The target is the D-isomer specific 2-hydroxyacid dehydrogenase NAD-binding domain-containing protein from Secundilactobacillus paracollinoides, or one domain of it.

Target sequence: MGHDLIGATVGIVGYGHIGQAVAKILSSFGVTVLIYNRTHYETAYGEYVDWDTLFKTADFVTLHLAAVPETTKIINAETLALMKPTASLINLARGAIVDEEALE

Starting nanobody (VHH), numbered sequentially along the chain shown: QVQLVEYGGGSVQAGGYLRLSCVASGSSISTYAMGWYRQAPGKERELVASITPNGRTLYADSVKGRFTISRDNAKNTVYLQMNSLKPEDTAVYYCAALRLSGGIDFYWGQGTQVTVSS

Structure prediction before any mutation:
Amino acid sequence: MGHDLIGATVGIVGYGHIGQAVAKILSSFGVTVLIYNRTHYETAYGEYVDWDTLFKTADFVTLHLAAVPETTKIINAETLALMKPTASLINLARGAIVDEEALE
Amino acid sequence: QVQLVEYGGGSVQAGGYLRLSCVASGSSISTYAMGWYRQAPGKERELVASITPNGRTLYADSVKGRFTISRDNAKNTVYLQMNSLKPEDTAVYYCAALRLSGGIDFYWGQGTQVTVSS
Repeated sequence: MGHDLIGATVGIVGYGHIGQAVAKILSSFGVTVLIYNRTHYETAYGEYVDWDTLFKTADFVTLHLAAVPETTKIINAETLALMKPTASLINLARGAIVDEEALE
Repeated sequence: QVQLVEYGGGSVQAGGYLRLSCVASGSSISTYAMGWYRQAPGKERELVASITPNGRTLYADSVKGRFTISRDNAKNTVYLQMNSLKPEDTAVYYCAALRLSGGIDFYWGQGTQVTVSS
């Protein structure tokens, strides 16, 4: 079943090119976007929050970090325990990668 | 695997109306939030209106009271009724589909031109 997106909170971990594109799409649909990134770029598409706040608050968390062993250690049992029982950890946008040209 | 095709664009005088439709194929839109975006020359693409699977709507401030989004899941179609059109509404209008379901499923249509003359 699809979710009612209005009122949903999505946490974005990693705010490079892909994370910014995802935030733009989600904010366009009235989704509340929370962002965690080491560098704070100027953005209209969400609010930067700390790690704990993002994981405790989000209904969905999407990860856009570099896929190296060092960064995967950051998402551990302690981090997952912060998440709401009903929250989901989700992958990169499907279909949106194909449509990146349309987003330019 | 949703493909979206927009229809109903054209030229109209200010104060007029148009009705856009977005016909989906490949999968049912019943579980997707659907939206209309527009892009004027030299500007970024912006949300105009969206509608959730259960019928809740969201509108950009610039179109509230003038535009109405609706969906007909049986026809796999989303509509945008545009009334009291202004030259500022001139843009390419795009249909979009979004679903959060184990991932982020997002698809664009190819767009239809709307031109409003003063």

Every structure here is a computed model, and every statement about better or worse binding comes from a predicted interface score, not from a measurement.

The first candidate is built on the starting design, which serves as the first incumbent. Where G35F/L58T/G103D/F106L is made, this binder's affinity is predicted to slip. In the incumbent, binder Phe106 in CDR3 lies against target Ile25 and Phe29, while Gly35 (CDR1), Leu58 (CDR2) and Gly103 (CDR3) make only marginal contact. The variant has no reliably modelled pose, so its new contacts are unknown. One plausible reason is that leucine gives up the aromatic ring at 106, but four changes arrive together and none can be singled out. The starting design stays the incumbent.

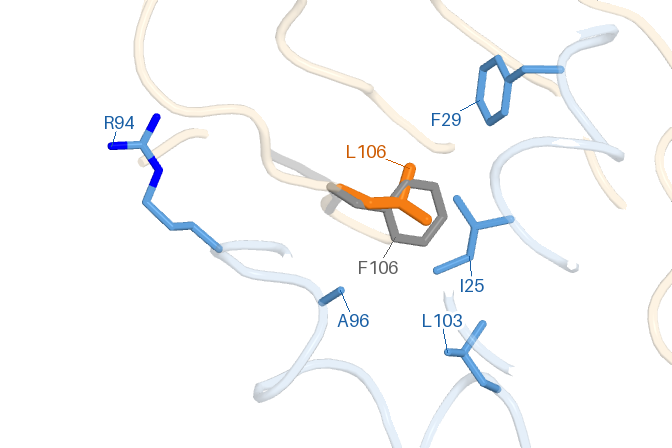
Close-up of F106L, laid onto the earlier design's pose, with the old side chain in gray, the new one in orange and target residues including Ile25, Phe29 and Ala96 in blue. Each close-up shows one of several predicted models, with close polar atoms joined by dashes; the text goes by what most predictions agree on, which may be fewer bonds.

According to the prediction, the T52S/N54V/L100R/Y107E variant binds the target worse than the incumbent. Binder Thr52 (CDR2) packs against target Asp4 and Ile6, Asn54 (CDR2) hydrogen-bonds to Asp4, and Leu100 (CDR3) sits on Leu5 and Phe60; Tyr107 has no steady partner. The model gives no dependable placement for the replacements. L100R probably costs something, since it puts a charge where a greasy side chain met greasy neighbors, and valine at 54 cannot keep the side-chain hydrogen bond. The shares of the four changes remain unknown, and the incumbent is kept.

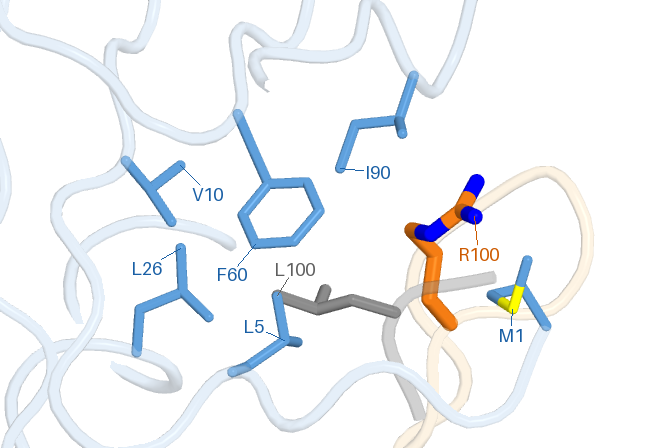
Close-up of L100R, with target residues Leu5, Leu26, Phe60 and Ile90 among those drawn.

The T31A/I104L variant is predicted to bind the target worse. Thr31, in CDR1, only grazes target Met1, whereas Ile104, in CDR3, packs against Val22. Leucine is as hydrophobic as isoleucine, so polarity does not explain the result, and without a trustworthy pose the contacts do not either. The pair also leaves open which change matters. The incumbent stands.

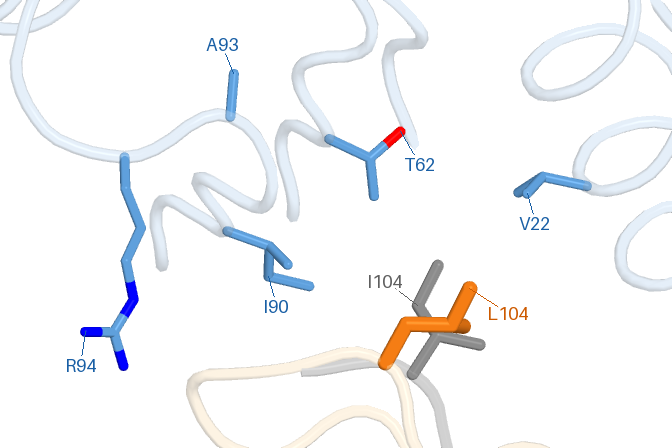
Close-up of I104L, with target residues Val22, Thr62, Ile90, Ala93 and Arg94.

The predicted verdict on L98I is reduced binding. This is a single change, so the effect belongs to position 98 alone. Leu98, in CDR3, packs against target Leu5 and Phe29. Isoleucine is equally greasy but branches closer to the backbone, and the likely inference is that this pocket is sensitive to side-chain shape as well as to hydrophobicity. The variant's own contacts cannot be read with confidence. The incumbent remains in place.

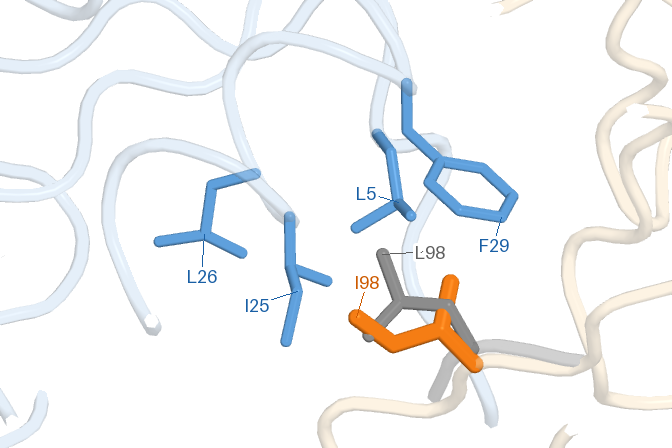
Close-up of L98I, laid onto the earlier design's pose, with target residues Leu5, Ile25, Leu26 and Phe29.

As a variant of the incumbent, L58V/I104N/F106L/Y107S is predicted to be a weaker binder of the target. Ile104 and Phe106 are the substantial contacts here, the first on target Val22 and the second on Ile25 and Phe29; Leu58 touches its neighbors lightly and Tyr107 has no lasting contact. No confident model shows where the new residues go. Asparagine is polar and poorly suited to Val22, which may contribute, though the other three changes are not separated from it. The incumbent carries on.

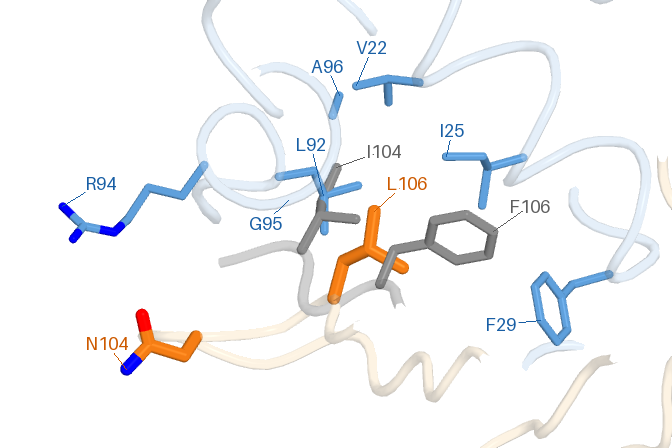
Close-up of F106L and I104N, with target residues including Val22, Ile25, Phe29 and Ala96.

Benchmarked against the incumbent, the A33F variant is predicted to rank lower for binding. Ala33, in CDR1, is a small residue resting on target Leu5 and Phe29. Phenylalanine matches those neighbors in hydrophobicity, so the likelier problem is bulk: a large ring may not fit where a methyl group did. The model does not resolve the new arrangement. With only one change made, the loss is tied to this position, and the incumbent is retained.

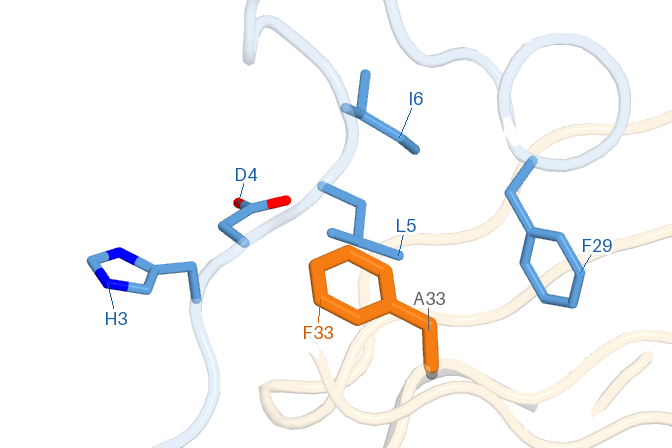
Close-up of A33F, laid onto the earlier design's pose, with target residues His3, Asp4, Leu5, Ile6 and Phe29.

Where G35V/I104E is made, this binder's affinity is predicted to slip. Gly35 barely meets target Phe29, while Ile104 packs against Val22. Glutamate would bring a negative charge to that hydrophobic contact, a reasonable explanation, although valine at 35 also adds bulk and the two are not tested apart. The variant's pose is too uncertain to show what replaces the old contacts. The incumbent does not change.

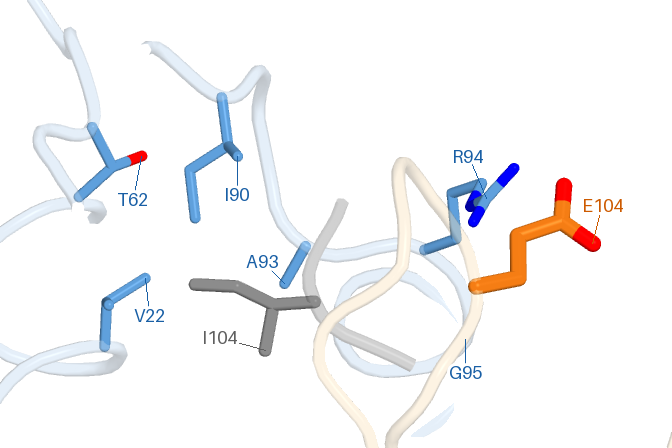
Close-up of I104E, laid onto the earlier design's pose, with target residues including Val22, Thr62, Ile90 and Ala93.

According to the prediction, the P53Q/G103A variant binds the target better than the incumbent. Pro53, in CDR2, only brushes target His3; Gln53 lies lightly against His3, Asp4 and Leu5. Gly103, in CDR3, goes from a marginal touch on Ile90 to an alanine packed on Leu92 and Arg94. Nearby, binder Thr52 hydrogen-bonds to Asp4, and Ile104 packs on Thr62 and pairs backbone to backbone with Leu92. The added methyl at 103 plausibly helps, but the two changes share the credit. This variant becomes the incumbent.

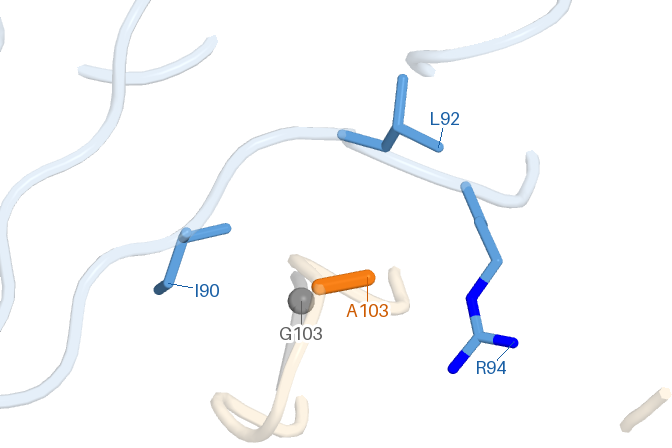
Close-up of G103A, with target residues Ile90, Leu92 and Arg94.

The S101R/F106L variant is predicted to bind the target worse. In the new incumbent, Phe106 packs on target Ile25, Phe29 and Ile97, and its backbone hydrogen-bonds with the backbones of Arg94 and Ala96. Ser101, also in CDR3, just reaches Ile90. The replacements have no reliable pose. Arginine may sit poorly beside a hydrophobic isoleucine, and leucine again removes the ring, but the pair cannot be divided. The incumbent holds.

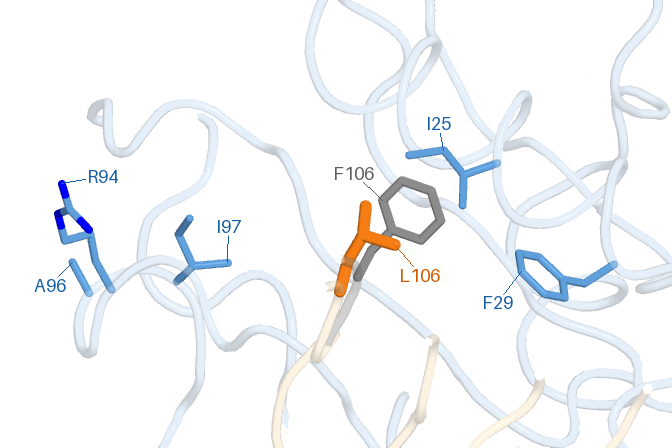
Close-up of F106L, with target residues Ile25, Phe29, Arg94, Ala96 and Ile97.

The predicted verdict on S50F/F106V is much reduced binding. Ser50, in CDR2, is a small residue against target Phe29, and Phe106 spans Ile25, Phe29 and Ile97. The changes enlarge one side chain and shrink the other, so a mismatch of size at both places is a fair inference. Neither is tested alone, and the modelled pose is not dependable. The incumbent is unchanged.

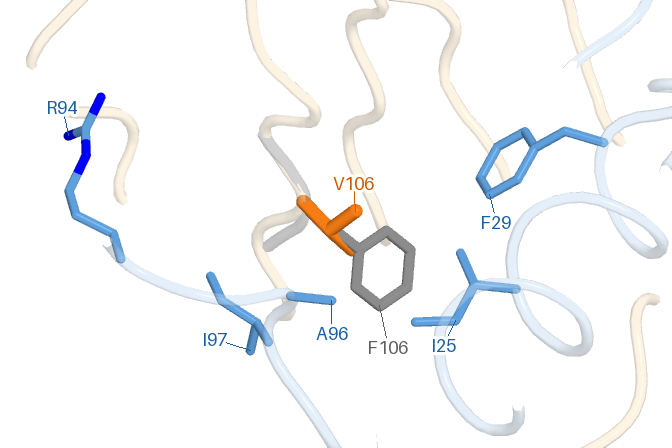
Close-up of F106V, with target residues Ile25, Phe29, Arg94, Ala96 and Ile97.

As a variant of the incumbent, T52Y is predicted to be a stronger binder of the target. Thr52, in CDR2, packs on target Asp4 and Ile6 and hydrogen-bonds to Asp4. Tyr52 gives up that bond, packs on Leu5, Ile6 and Phe29, and hydrogen-bonds through its side chain to the backbone of Phe29. The variant also loses the salt bridge from binder Arg56 to Asp4, so the gain has a cost. A large aromatic side chain that can also hydrogen-bond seems to suit this mostly hydrophobic patch. As a single change, it earns the credit, and the variant becomes the incumbent.

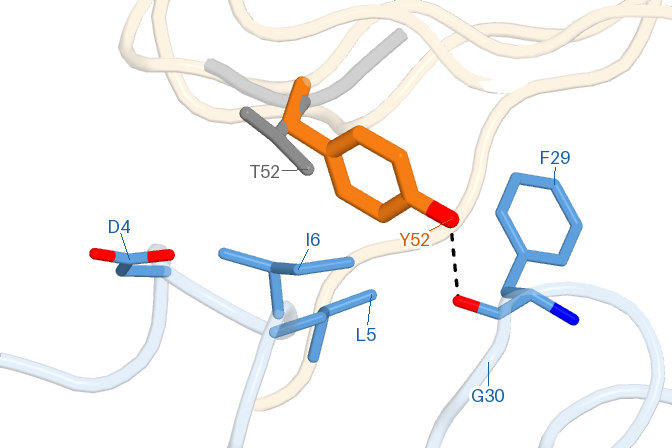
Close-up of T52Y, with target residues Asp4, Leu5, Ile6, Phe29 and Gly30.

Benchmarked against the incumbent, the L58D/S101T/D105G/F106M variant is predicted to rank far lower for binding. Asp105, in CDR3, forms a salt bridge with target Arg94, and Phe106 packs on Ile25, Ala96 and Ile97; Leu58 and Ser101 are peripheral. Glycine has no side chain with which to keep the salt bridge, a likely part of the loss. Methionine at 106 and aspartate at 58 may add to it, and no confident pose helps to apportion the blame. The incumbent stays.

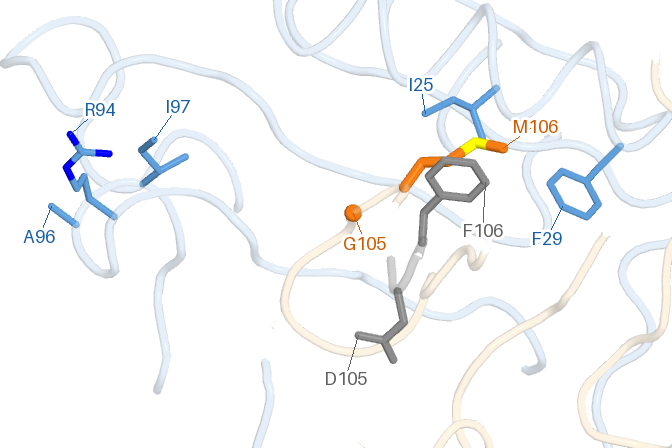
Close-up of F106M and D105G, with target residues Ile25, Phe29, Arg94, Ala96 and Ile97.

Where G35S/L100I/S101A/A103P is made, this binder's affinity is predicted to slip badly. Leu100 packs on target Leu5, Leu26 and Phe60, and Ala103 on Leu92, while Gly35 and Ser101 contribute little contact. Proline restricts the backbone, so it may disturb CDR3 around position 103; this is only an inference, because the variant is not confidently placed and three other changes accompany it. The incumbent persists.

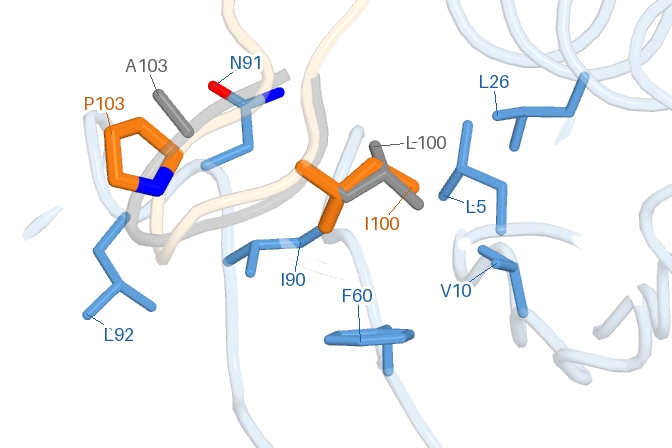
Close-up of L100I and A103P, with target residues including Leu5, Leu26, Phe60 and Leu92.

According to the prediction, the S50P/N54G/R56K/G102T variant binds the target better than the incumbent. Three changes lie in CDR2 and largely preserve what was there: residue 50 still packs on target Phe29, residue 54 still only skims Asp4, and residue 56 still packs on Ile6. In CDR3, Thr102 extends light contact from Ile90 to Leu89, Asn91 and Leu92. Elsewhere, Gln53 packs on Asp4 and hydrogen-bonds through its side chain to the backbone of Leu5, and Ala33 regains Leu5. These extra contacts may explain the gain, but no one change can claim it. This variant is the new incumbent.

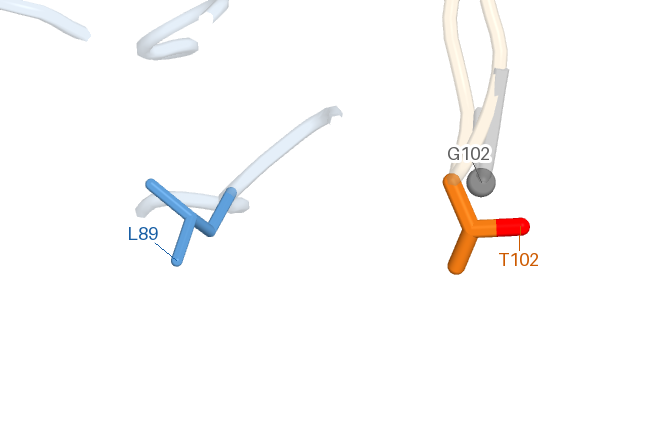
Close-up of G102T, with target residue Leu89.

The L98Y variant is predicted to bind the target much worse. Leu98 packs on target Leu5, Ile25 and Phe29 in the incumbent. Tyrosine is larger and carries a polar hydroxyl, and either property could be unwelcome among these hydrophobic residues. The new pose is not reliable enough to tell them apart, but the single change does assign the loss to position 98. The incumbent is kept.

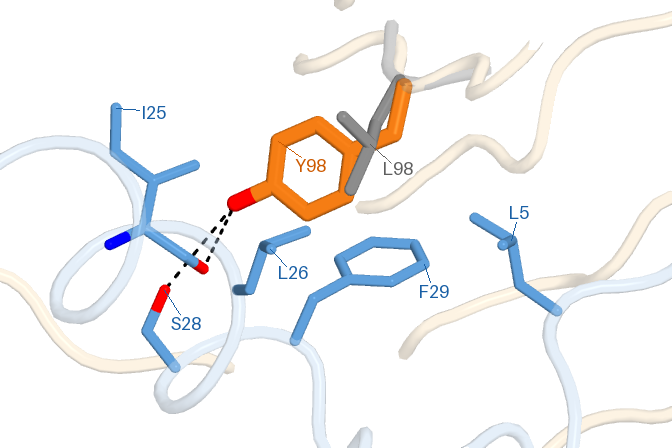
Close-up of L98Y, with target residues Leu5, Ile25, Leu26, Ser28 and Phe29.

The predicted verdict on L100F is reduced binding. Here the variant is modelled clearly: Phe100 keeps target Leu5, Leu26 and Phe60 and adds Val10 and Ile90, while binder Ala103 also packs on Arg94. The contacts therefore do not explain the result, since the list grows as the prediction falls. Strain from the larger ring is possible but not shown. The incumbent remains.

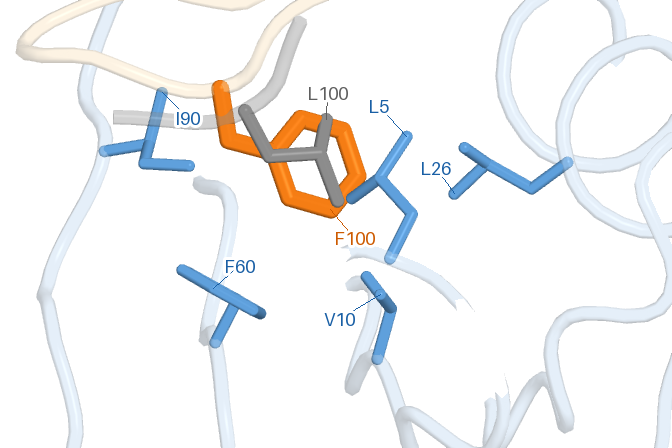
Close-up of L100F, with target residues Leu5, Val10, Leu26, Phe60 and Ile90.

As a variant of the incumbent, I104L is predicted to be an equally effective binder of the target. Ile104 packs on target Val22, Thr62, Ile90, Ala93 and Ile97; Leu104 keeps only Val22 among these. Both retain backbone hydrogen bonds with Leu92 and Arg94. That shared pairing, together with a still hydrophobic side chain, may be enough to hold the prediction level. The same change appeared earlier beside T31A in a weaker candidate, but on a different incumbent. With no gain, the incumbent is not replaced.

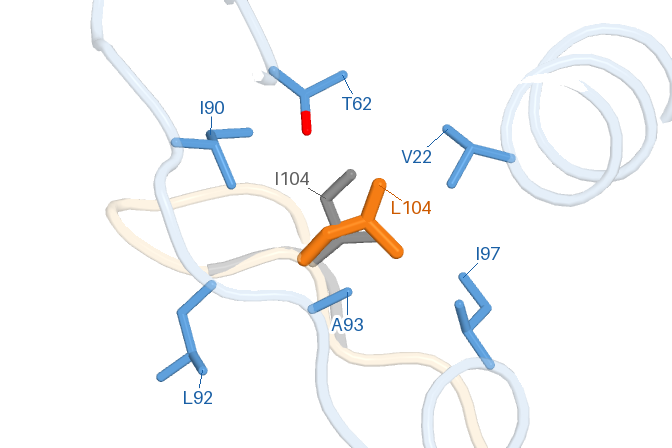
Close-up of I104L, with target residues including Val22, Thr62, Ile90 and Leu92.

Benchmarked against the incumbent, the G54V/S101D/A103K/F106Y variant is predicted to rank far lower for binding. Val54 now packs on target Asp4, but Lys103 loses the packing on Leu92, and Tyr106 keeps Ile25 while losing Ala96, Ile97 and the backbone pairing with Arg94 and Ala96. Binder Pro50 also comes away from Phe29. Tyrosine's added hydroxyl may disfavor the hydrophobic site at 106, though the four changes cannot be untangled. The incumbent continues.

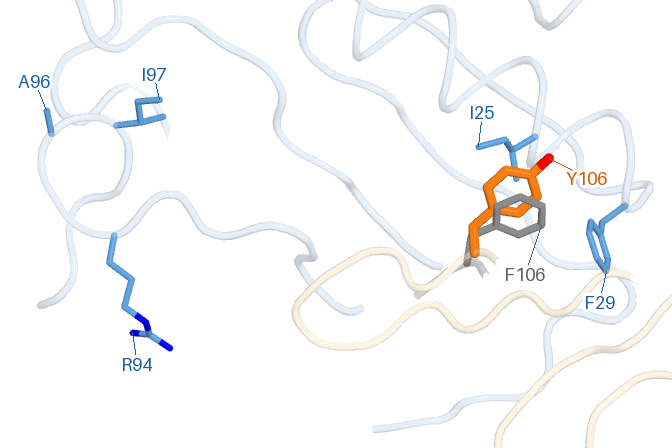
Close-up of F106Y, with target residues Ile25, Phe29, Arg94, Ala96 and Ile97.

Where I104T is made, this binder's affinity is predicted to slip. Ile104's broad packing shrinks to slight contact with target Val22 and Ile90, and its backbone hydrogen bonds with Leu92 and Arg94 disappear. Binder Glu44 also loses its salt bridge with Lys24, while Tyr37 gains a hydrogen bond to Ser28. Threonine is smaller in hydrophobic surface and more polar, which plausibly weakens its hold here. The change stands alone, so the loss belongs to it, and the incumbent is not displaced.

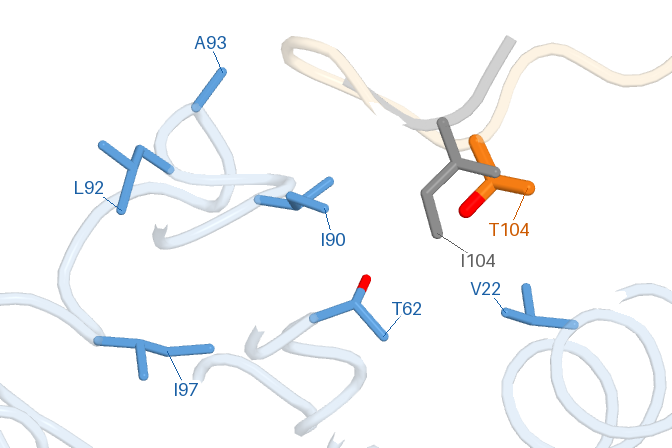
Close-up of I104T, with target residues including Val22, Thr62, Ile90 and Leu92.

The overall best is therefore the starting nanobody carrying T52Y/P53Q/S50P/N54G/R56K/G102T/G103A. It is predicted to bind far better than the starting design, with moderate confidence in its modelled interface.

Final nanobody sequence: QVQLVEYGGGSVQAGGYLRLSCVASGSSISTYAMGWYRQAPGKERELVAPIYQGGKTLYADSVKGRFTISRDNAKNTVYLQMNSLKPEDTAVYYCAALRLSTAIDFYWGQGTQVTVSS

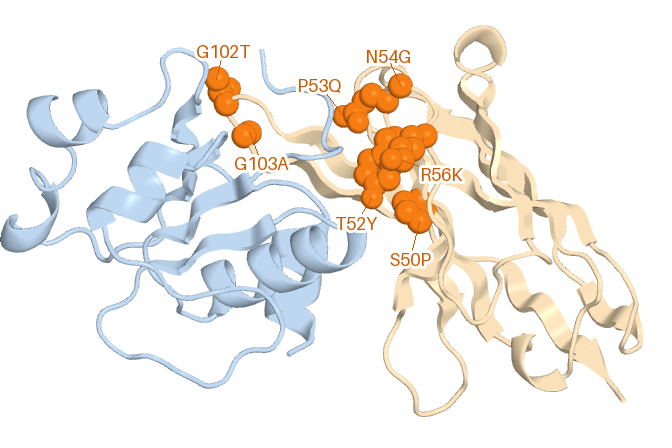
The whole final complex, with the target in pale blue, the binder in pale orange and the side chains that differ from the start as orange spheres.

The predictions favor a binder that covers the target's hydrophobic surface around Leu5, Ile25 and Phe29 and continues along the strand and loop from Ile90 to Ile97. Position 98 wants leucine: isoleucine and tyrosine both do worse alone. Position 100 also favors leucine, since phenylalanine loses by itself despite added contacts; arginine and isoleucine appear only in weaker combinations. Position 104 needs an aliphatic side chain, with isoleucine and leucine level in the latest background and threonine worse; asparagine and glutamate fall in mixed candidates. Phenylalanine is the safest choice at 106, where leucine, valine, methionine and tyrosine all belong to weaker variants, though never alone.

In CDR2, tyrosine at 52 is the clearest gain, joining aromatic packing to a hydrogen bond with the target's backbone. Glutamine at 53 and proline at 50 accompany gains, but their own shares are unknown. At 33, small alanine is preferred to phenylalanine. Alanine at 103 arrives with a gain, while aspartate, proline and lysine there occur only in losing combinations. Aspartate at 105 is worth keeping for its salt bridge with target Arg94, although its removal is tested only in company. What to avoid, on these predictions, is polarity or charge at 104, a bulky ring at 33, and any casual replacement of the leucine at 98; more contacts alone, as at 100, do not guarantee a better prediction.